# Fitting a minibinder to an HNH endonuclease

A tryptophan, with its broad ring and hydrogen-bonding nitrogen, sits on a strand of our target, an HNH endonuclease from Alphaproteobacteria. A helical minibinder of 68 residues is modelled against the surface around it.

Target sequence: MPIRAENRWLYPIDWQQLSGTIRFERAGRRCEQCRRPHLRRVAHLGDGRWWDAEASCWRSDQGKRVSMKAGFTLASVRMTYVVLACAHLDHDPGNSASNNLRALCQRCHMIHDAAEHRWQRWWNAFRLRALRDLYEDPRITRQRDAAS

Starting binder: PSEAELEFMREKLRFQIQILSAWIKEVAEEEEDEEKREAKLAAIRKLKAEVEAKAAKVQAEYERVKRQ

Co-folded model of the target and the binder:
Amino acid sequence: MPIRAENRWLYPIDWQQLSGTIRFERAGRRCEQCRRPHLRRVAHLGDGRWWDAEASCWRSDQGKRVSMKAGFTLASVRMTYVVLACAHLDHDPGNSASNNLRALCQRCHMIHDAAEHRWQRWWNAFRLRALRDLYEDPRITRQRDAAS
Amino acid sequence: PSEAELEFMREKLRFQIQILSAWIKEVAEEEEDEEKREAKLAAIRKLKAEVEAKAAKVQAEYERVKRQ
């Protein structure tokens, strides 16, 4: 995943080298969530299950082997090209500690980012409600405002 | 179809053949009812043969287009 321009200053000078160490040495060129292989095309079913051609098995979206389900159709098989990138587990691009970095494929990275985006939307809505409450009813003192 | 489209089709059919082969192995090893097992294997093998025939046609067409 490309670095957003507004966050580039938060990344260490050696980010490309650090990212490569995480993706290629620690993760062994496989997604650390679902095990999809870097720079390979994989067959998948759209629900997270994917065909591991190297191991000749289906894997779940957690990387576990799963048996083939009855009723599946060949028409439901799709293909995607897998690229690994490092994700920050705490969503702080300034925290490049190796235990905060995870090599993720595009699917797992988007799921990781989507959870953060949902929290950010909730937090923004909460702040707007808190500001509105303060502005519309000054007698209401939010005890927890000092903790924000 | 373009050379790129044929290459994509080749790769997709290759994955399908691998998947069907794994399904045959799973049924052969895990279905204990002999009558059900043989019926399932016959159906899956027929499907695999159909996919293999398509793959051969796509391969031949790919080779023709690539030589042009």

The binder's first helix runs from the target's Arg41 and Met79, past that tryptophan, Trp51, to Met68 and Phe72. Both the first and second helices reach the target's Leu74.

All structures and outcomes here come from computation, and none from measurement. Each mutant is made from, and compared with, the working design, meaning the best so far. Mutations are always in the binder.

## 1. What does valine in place of Glu11 do?

Predicted binding is about the same. On the first helix, Glu11 forms a salt bridge with the target's Arg41 and rests against Met79, while valine keeps only the Met79 contact. That bridge appears dispensable here, but with no gain, Glu11 stays.

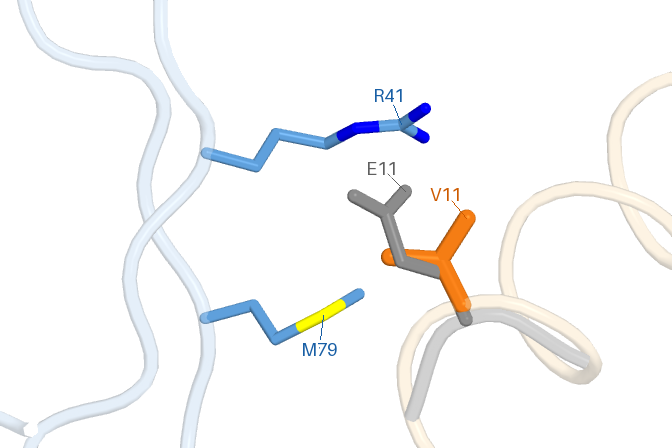
Valine in place of Glu11 beside target Arg41 and Met79, with the old side chain gray, the new one orange and target residues blue. Only one of the repeated predictions is pictured each time, with dashes for its possible hydrogen bonds; the text counts only contacts that most of the models share.

## 2. How does aspartate in place of Glu7 fare?

The prediction hardly moves. Aspartate keeps the negative charge on a shorter side chain, and neither residue makes lasting contact with the target from this spot early in the first helix. The starting binder remains the working design.

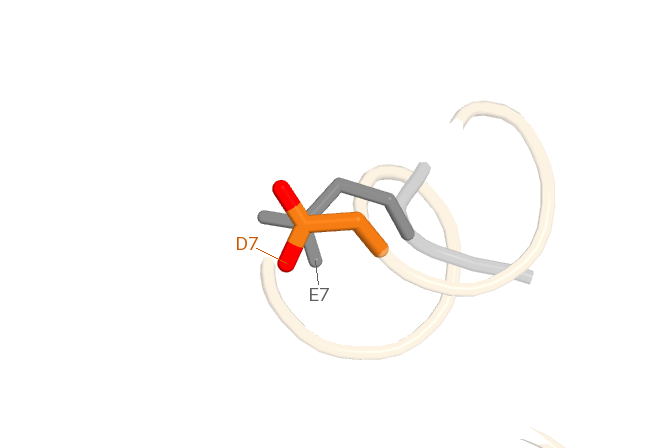
Aspartate in place of Glu7, with no target residue near enough to draw.

## 3. What comes of histidine in place of Lys12?

Predicted binding holds level. Both side chains lie against the target's Met79 from the first helix, and histidine adds a hydrogen bond to the backbone of Val77. Such a bond may only repay the cost of displacing water. The mutation is not kept.

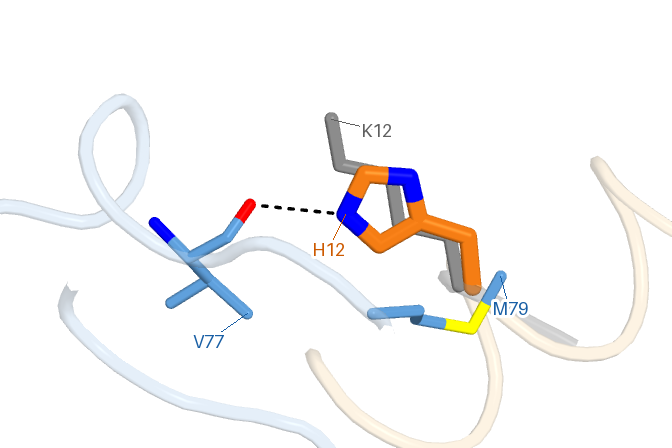
Histidine in place of Lys12, with target Val77 and Met79.

## 4. What about phenylalanine in place of Glu26?

This mutation is expected to hurt badly and is dropped. Glu26, late in the first helix, touches the target's loop residue Ser67. The mutant cannot be placed reliably on the target, so we can only infer that a bulky, nonpolar ring suits this edge poorly.

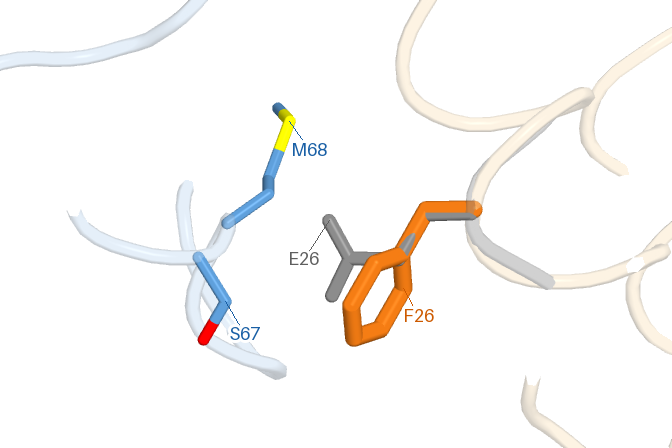
Phenylalanine in place of Glu26, overlaid on the earlier pose near target Ser67 and Met68.

## 5. What happens with isoleucine in place of Ala22?

Predicted binding is far weaker. Alanine's methyl group, on the first helix, sits against the target's Trp51, and with isoleucine no dependable arrangement emerges. The helix probably passes too close to the ring to admit a larger, branched side chain. Ala22 stays.

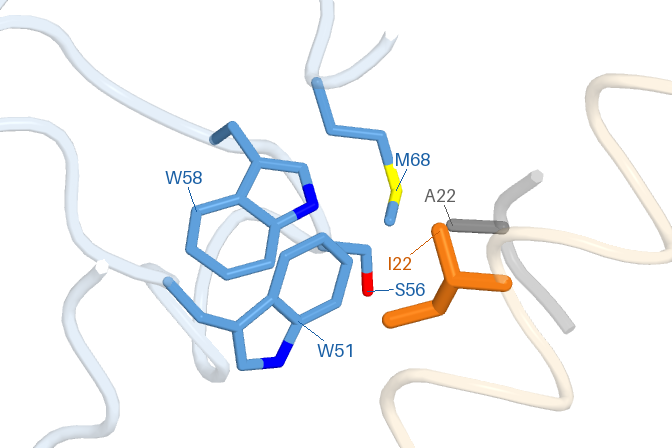
Isoleucine in place of Ala22, among target Trp51, Ser56, Trp58 and Met68.

## 6. How does tryptophan in place of Phe15 compare?

It is expected to hurt. From the middle of the first helix, Phe15 meets the target's Arg41, Ala43, Trp51 and Met79. Tryptophan gains Val42 but loses Trp51, and the binder's Glu11 parts from Met79. The larger ring seems to fit these strands less well and is set aside.

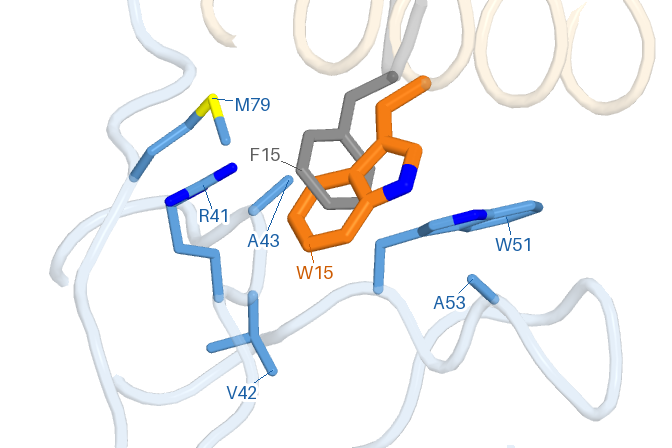
Tryptophan in place of Phe15, with target Arg41, Val42, Ala43, Trp51 and Met79.

## 7. What does phenylalanine in place of Lys12 do?

Predicted binding is stronger. Where lysine reaches only the target's Met79, phenylalanine also covers Val77 and Arg78. The ring plausibly buries more nonpolar surface along this stretch, although the binder's Ile19 loses touch with target Met68. This mutant becomes the working design.

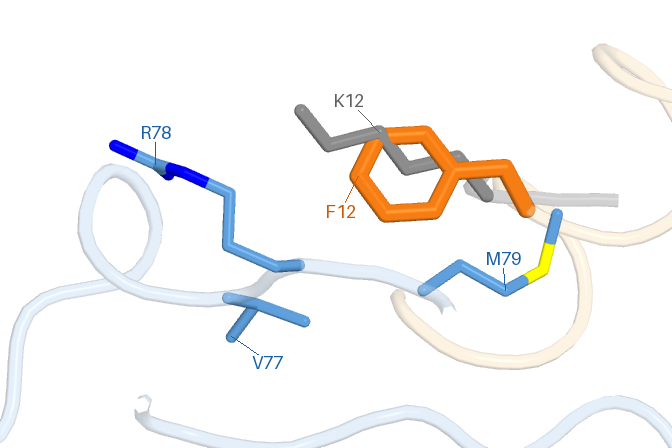
Phenylalanine in place of Lys12, beside target Val77, Arg78 and Met79.

## 8. What about aspartate in place of Gln16 and glycine in place of Ala22?

The pair makes predicted binding much weaker and is discarded. Gln16 and Ala22 lean on the target's Leu74 and Trp51, respectively, whereas the mutant has no trustworthy placement. Aspartate brings charge toward a leucine, and glycine removes a methyl group and tends to loosen helices. Either could be responsible.

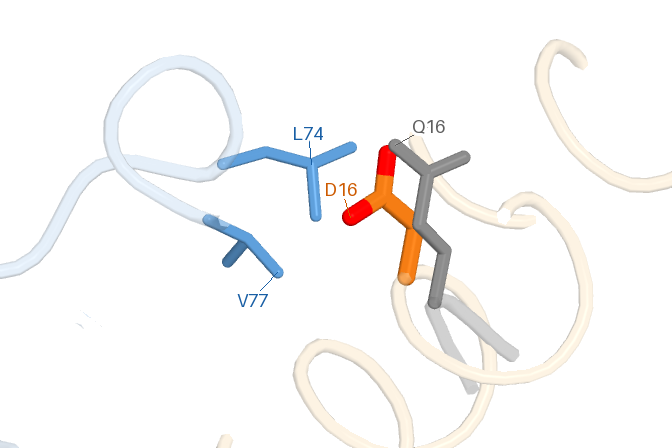
Aspartate in place of Gln16, overlaid on the earlier pose near target Leu74 and Val77.

## 9. What follows from tryptophan in place of Phe8, valine in place of Glu11 and leucine in place of Phe15?

Together they are expected to help, and all three enter the working design. Along the first helix, Trp8 keeps phenylalanine's contact with the target's Met79 and adds Arg41 and Thr80. Val11 gives up the salt bridge but still touches Arg41 and Met79. Leu15 retains the target's Val42, Ala43 and Met79 while releasing Arg41 and Trp51, and the binder's Ile19 leaves target Val77.

The nonpolar side chains may fit better as a set. Valine alone made no difference earlier, and no single mutation can take the credit.

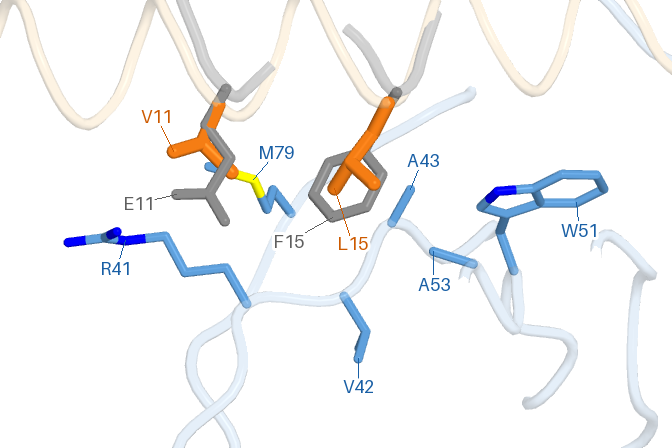
Leucine in place of Phe15 and valine in place of Glu11, with target Arg41, Val42, Ala43, Trp51 and Met79.

## 10. How do aspartate in place of Glu7 and glutamine in place of Leu47 fare?

Predicted binding grows stronger, so both are carried forward. Glu7 only grazes the target's Arg41, whereas Asp7 forms a salt bridge with it. On the second helix, Gln47 keeps little of leucine's contact with target Leu74.

Aspartate changed nothing in mutant 2, when the binder's Glu11 already paired with Arg41. The arginine may now be free for a new partner, though glutamine's contribution cannot be separated out.

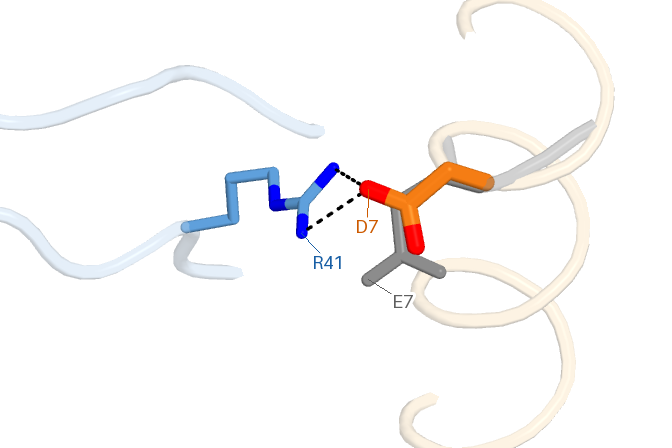
Aspartate in place of Glu7 beside target Arg41, with the old binder overlaid on the new pose.

## 11. What comes of glutamate in place of Trp8, glutamate in place of Leu20 and isoleucine in place of Ala22?

This combination is expected to hurt severely and is not kept. In the working design, Trp8 meets the target's Arg41, Met79 and Thr80, Leu20 meets Leu74, and Ala22 meets Trp51. The mutant finds no convincing position. Isoleucine was very damaging alone and may suffice to explain this, so we learn little about either glutamate.

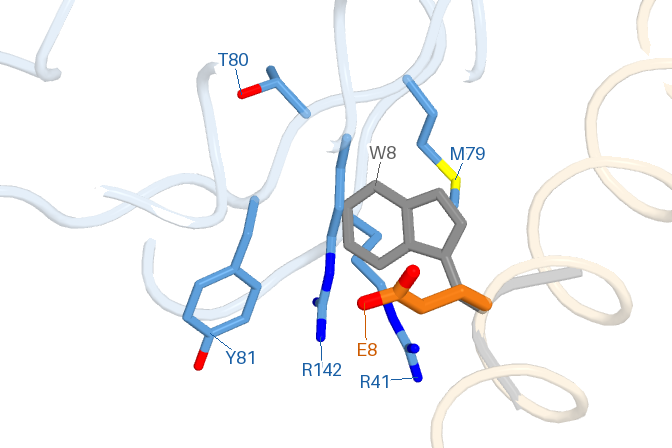
Glutamate in place of Trp8, overlaid on the earlier pose near target Arg41, Met79 and Thr80.

## 12. What happens with serine in place of Asp7 and arginine in place of Leu15?

Predicted binding is far weaker, and the mutant's placement is uncertain. Serine lacks the charge for Asp7's bridge to the target's Arg41. Arginine brings a long, charged side chain to where leucine nestles among target Val42, Ala43 and Met79. Both are plausible costs, and neither mutation is retained.

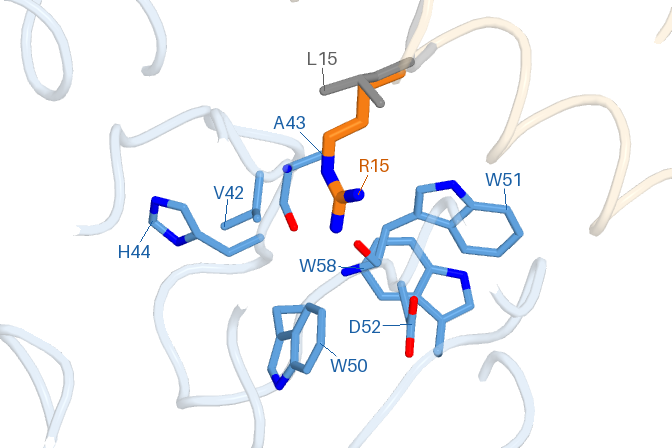
Arginine in place of Leu15, overlaid on the earlier pose near target Val42, Ala43 and Trp51.

## 13. How do valine in place of Asp7 and glycine in place of Phe12 compare?

They are expected to hurt greatly and are dropped. Val7 loses the bridge to the target's Arg41. Without the ring that covers target Val77, Arg78 and Met79, Gly12 merely brushes Arg41 and Met79.

The binder's Trp8 trades Met79 and Thr80 for target Tyr81 and a backbone hydrogen bond to Arg41, and the binder's Val11 also leaves Met79. Packing around that methionine seems to unravel.

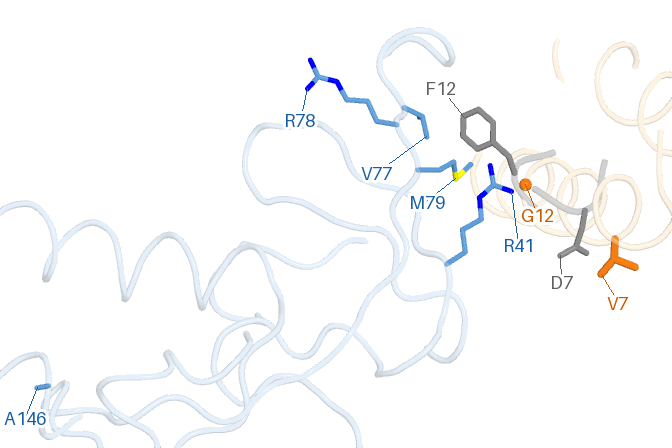
Glycine in place of Phe12 and valine in place of Asp7, with target Arg41, Val77, Arg78 and Met79.

## 14. What about glutamine in place of Phe12, phenylalanine in place of Trp23 and aspartate in place of Glu26?

Much weaker predicted binding rules this mutant out. Gln12 holds the target's Met79 but not Val77 or Arg78. Phe23 holds target Phe72 but not Met68, and Asp26 loses a faint touch on Ser67 and Met68. The binder's Gln18 gains hydrogen bonds to target Ser56 and the Ala53 backbone, but these apparently cannot offset the combined loss of packing.

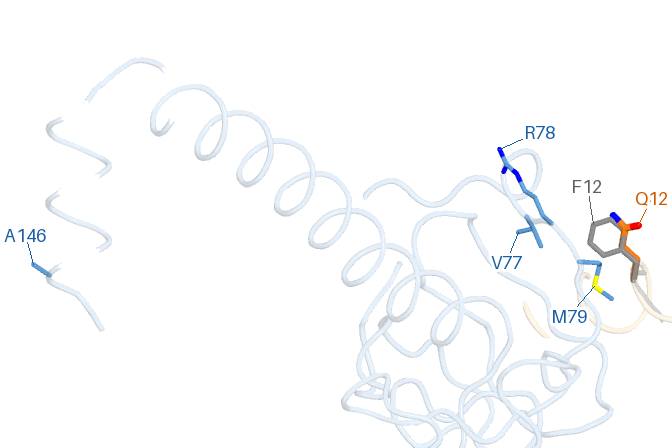
Glutamine in place of Phe12, near target Val77, Arg78 and Met79.

## 15. What does tryptophan in place of Phe12 do?

Predicted binding is weaker, so Phe12 stays. Either ring reaches the target's Val77, Arg78 and Met79. With tryptophan, however, the binder's Trp8 loses target Thr80 and Val11 loses Met79, suggesting that the extra bulk unsettles its neighbours.

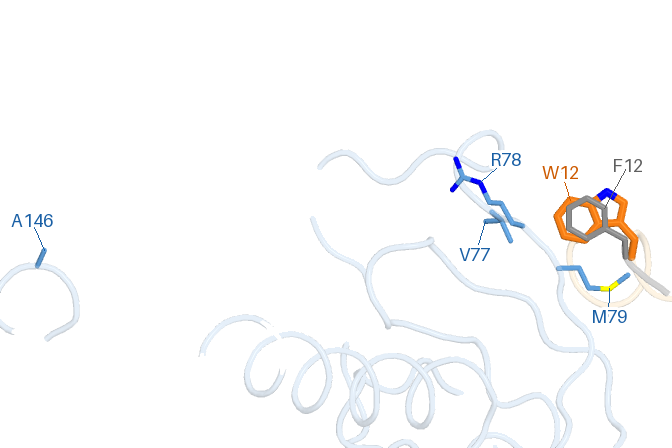
Tryptophan in place of Phe12, beside target Val77, Arg78 and Met79.

## 16. How does phenylalanine in place of Gln16 fare?

The mutation is expected to hurt and is left behind. Phenylalanine keeps glutamine's contact with the target's Leu74 and adds Val77, while the binder's Trp23 also reaches Leu74. This added packing does not explain the decline. One possible cost is that the binder's Arg10 now approaches the target's Arg41, bringing positive charges together.

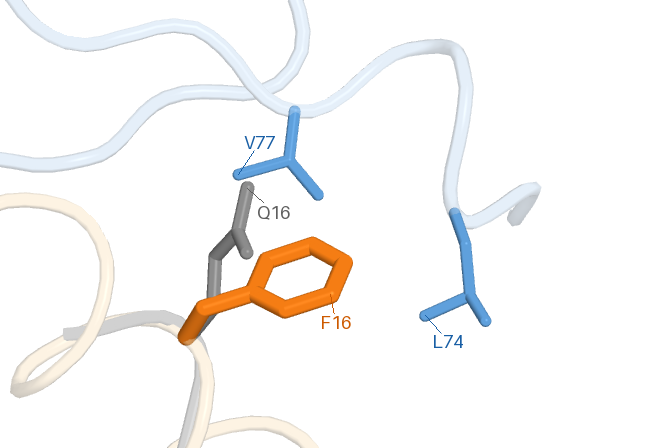
Phenylalanine in place of Gln16, with target Leu74 and Val77.

## 17. What comes of aspartate in place of Trp8?

Predicted binding is essentially unchanged. Aspartate replaces the ring's packing against the target's Arg41 with a salt bridge, keeps Met79 and loses Thr80. The binder's Val11 also slips off Met79. Charge pairing may roughly balance the lost surface, and the working design keeps Trp8.

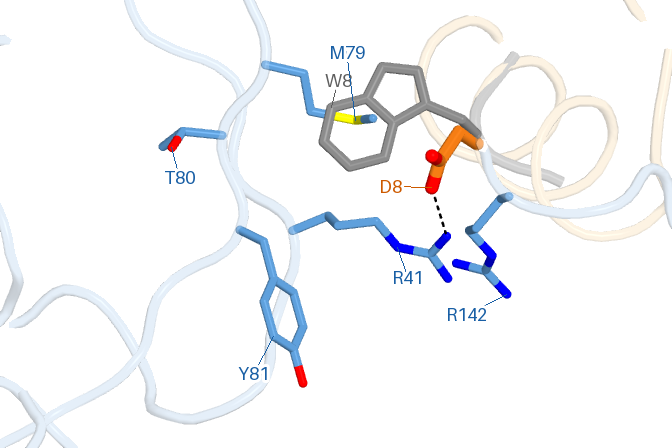
Aspartate in place of Trp8, near target Arg41, Met79 and Thr80.

## 18. What follows from histidine in place of Asp7 and alanine in place of Leu20?

Predicted binding weakens sharply, and both are rejected. His7 loses the bridge to the target's Arg41, while Ala20 still touches Leu74 with a smaller side chain. The binder's Trp8 leaves target Thr80, and Val11 leaves Arg41 and Met79.

New hydrogen bonds from the binder's Gln16 and Gln18 to the target backbone at Leu74 and Ala53 do not rescue it. The lost bridge, the smaller side chain or both may be at fault.

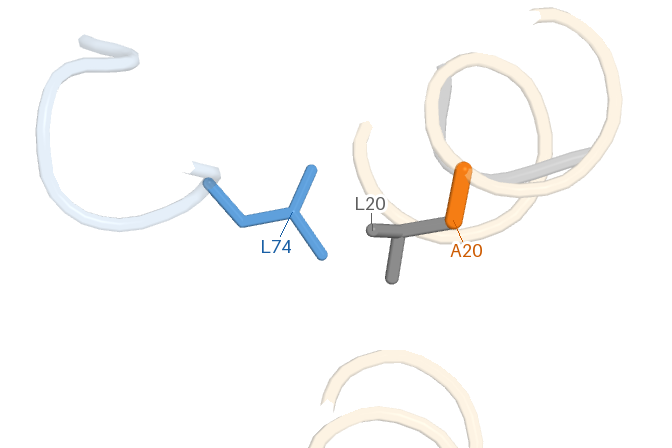
Alanine in place of Leu20, beside target Leu74.

## 19. What happens with aspartate in place of Glu26?

The prediction stays about level, and Glu26 remains. Glutamate only skims the target's Ser67 and Met68, and the shorter aspartate makes no persistent contact. This suggests that mutant 14 suffered mainly from its mutations at positions 12 and 23, singly or together.

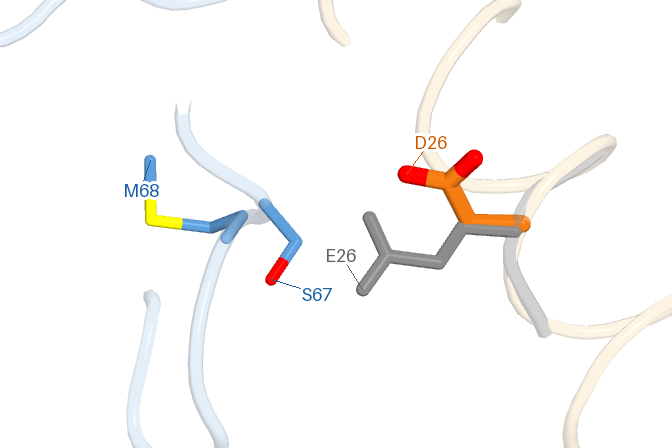
Aspartate in place of Glu26, near target Ser67 and Met68.

## What does this target want from a binder?

Mutant 10 is the best design overall, with far stronger predicted binding than the start. It carries the new residues Asp7, Trp8, Val11, Phe12, Leu15 and Gln47.

Final binder: PSEAELDWMRVFLRLQIQILSAWIKEVAEEEEDEEKREAKLAAIRKQKAEVEAKAAKVQAEYERVKRQ

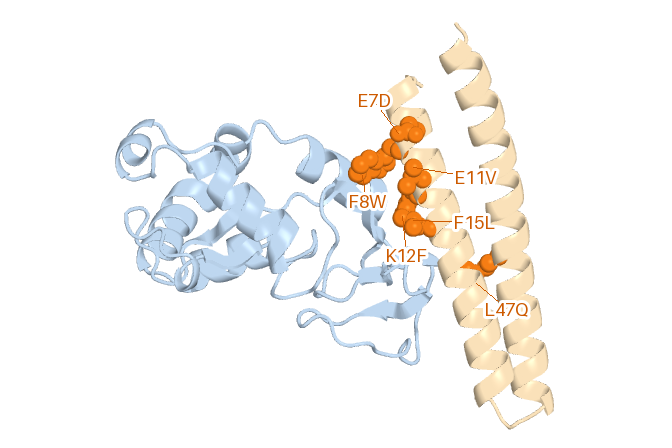
The final complex, with the target pale blue, the binder pale orange and side chains that differ from the start as orange spheres.

The predictions favor a mostly nonpolar face on the binder's first helix, with an acidic partner for the target's Arg41. Asp7 fills that role, although its apparent value comes only from combined mutations. Position 8 accepts either tryptophan or aspartate. Around the target's Met79, the favored binder residues are Val11, Phe12 and Leu15, with the clearest individual evidence for Phe12.

Further along, the modelled binder meets target Trp51 with a small Ala22, a hydrogen-bonding Gln18 and a nonpolar Ile19, the latter two never varied. Its Gln16 and Leu20 cover target Leu74, and its Trp23 lies against Met68 and Phe72. Position 26 tolerates either acidic residue.

The predictions argue against tryptophan at 12 or 15, phenylalanine at 16 or 26, and isoleucine at 22. Less directly, they discourage removing the ring at 12 or putting charge at 15 or 20. They favor side chains sized to the available space, since an added contact or hydrogen bond does not by itself make predicted binding stronger.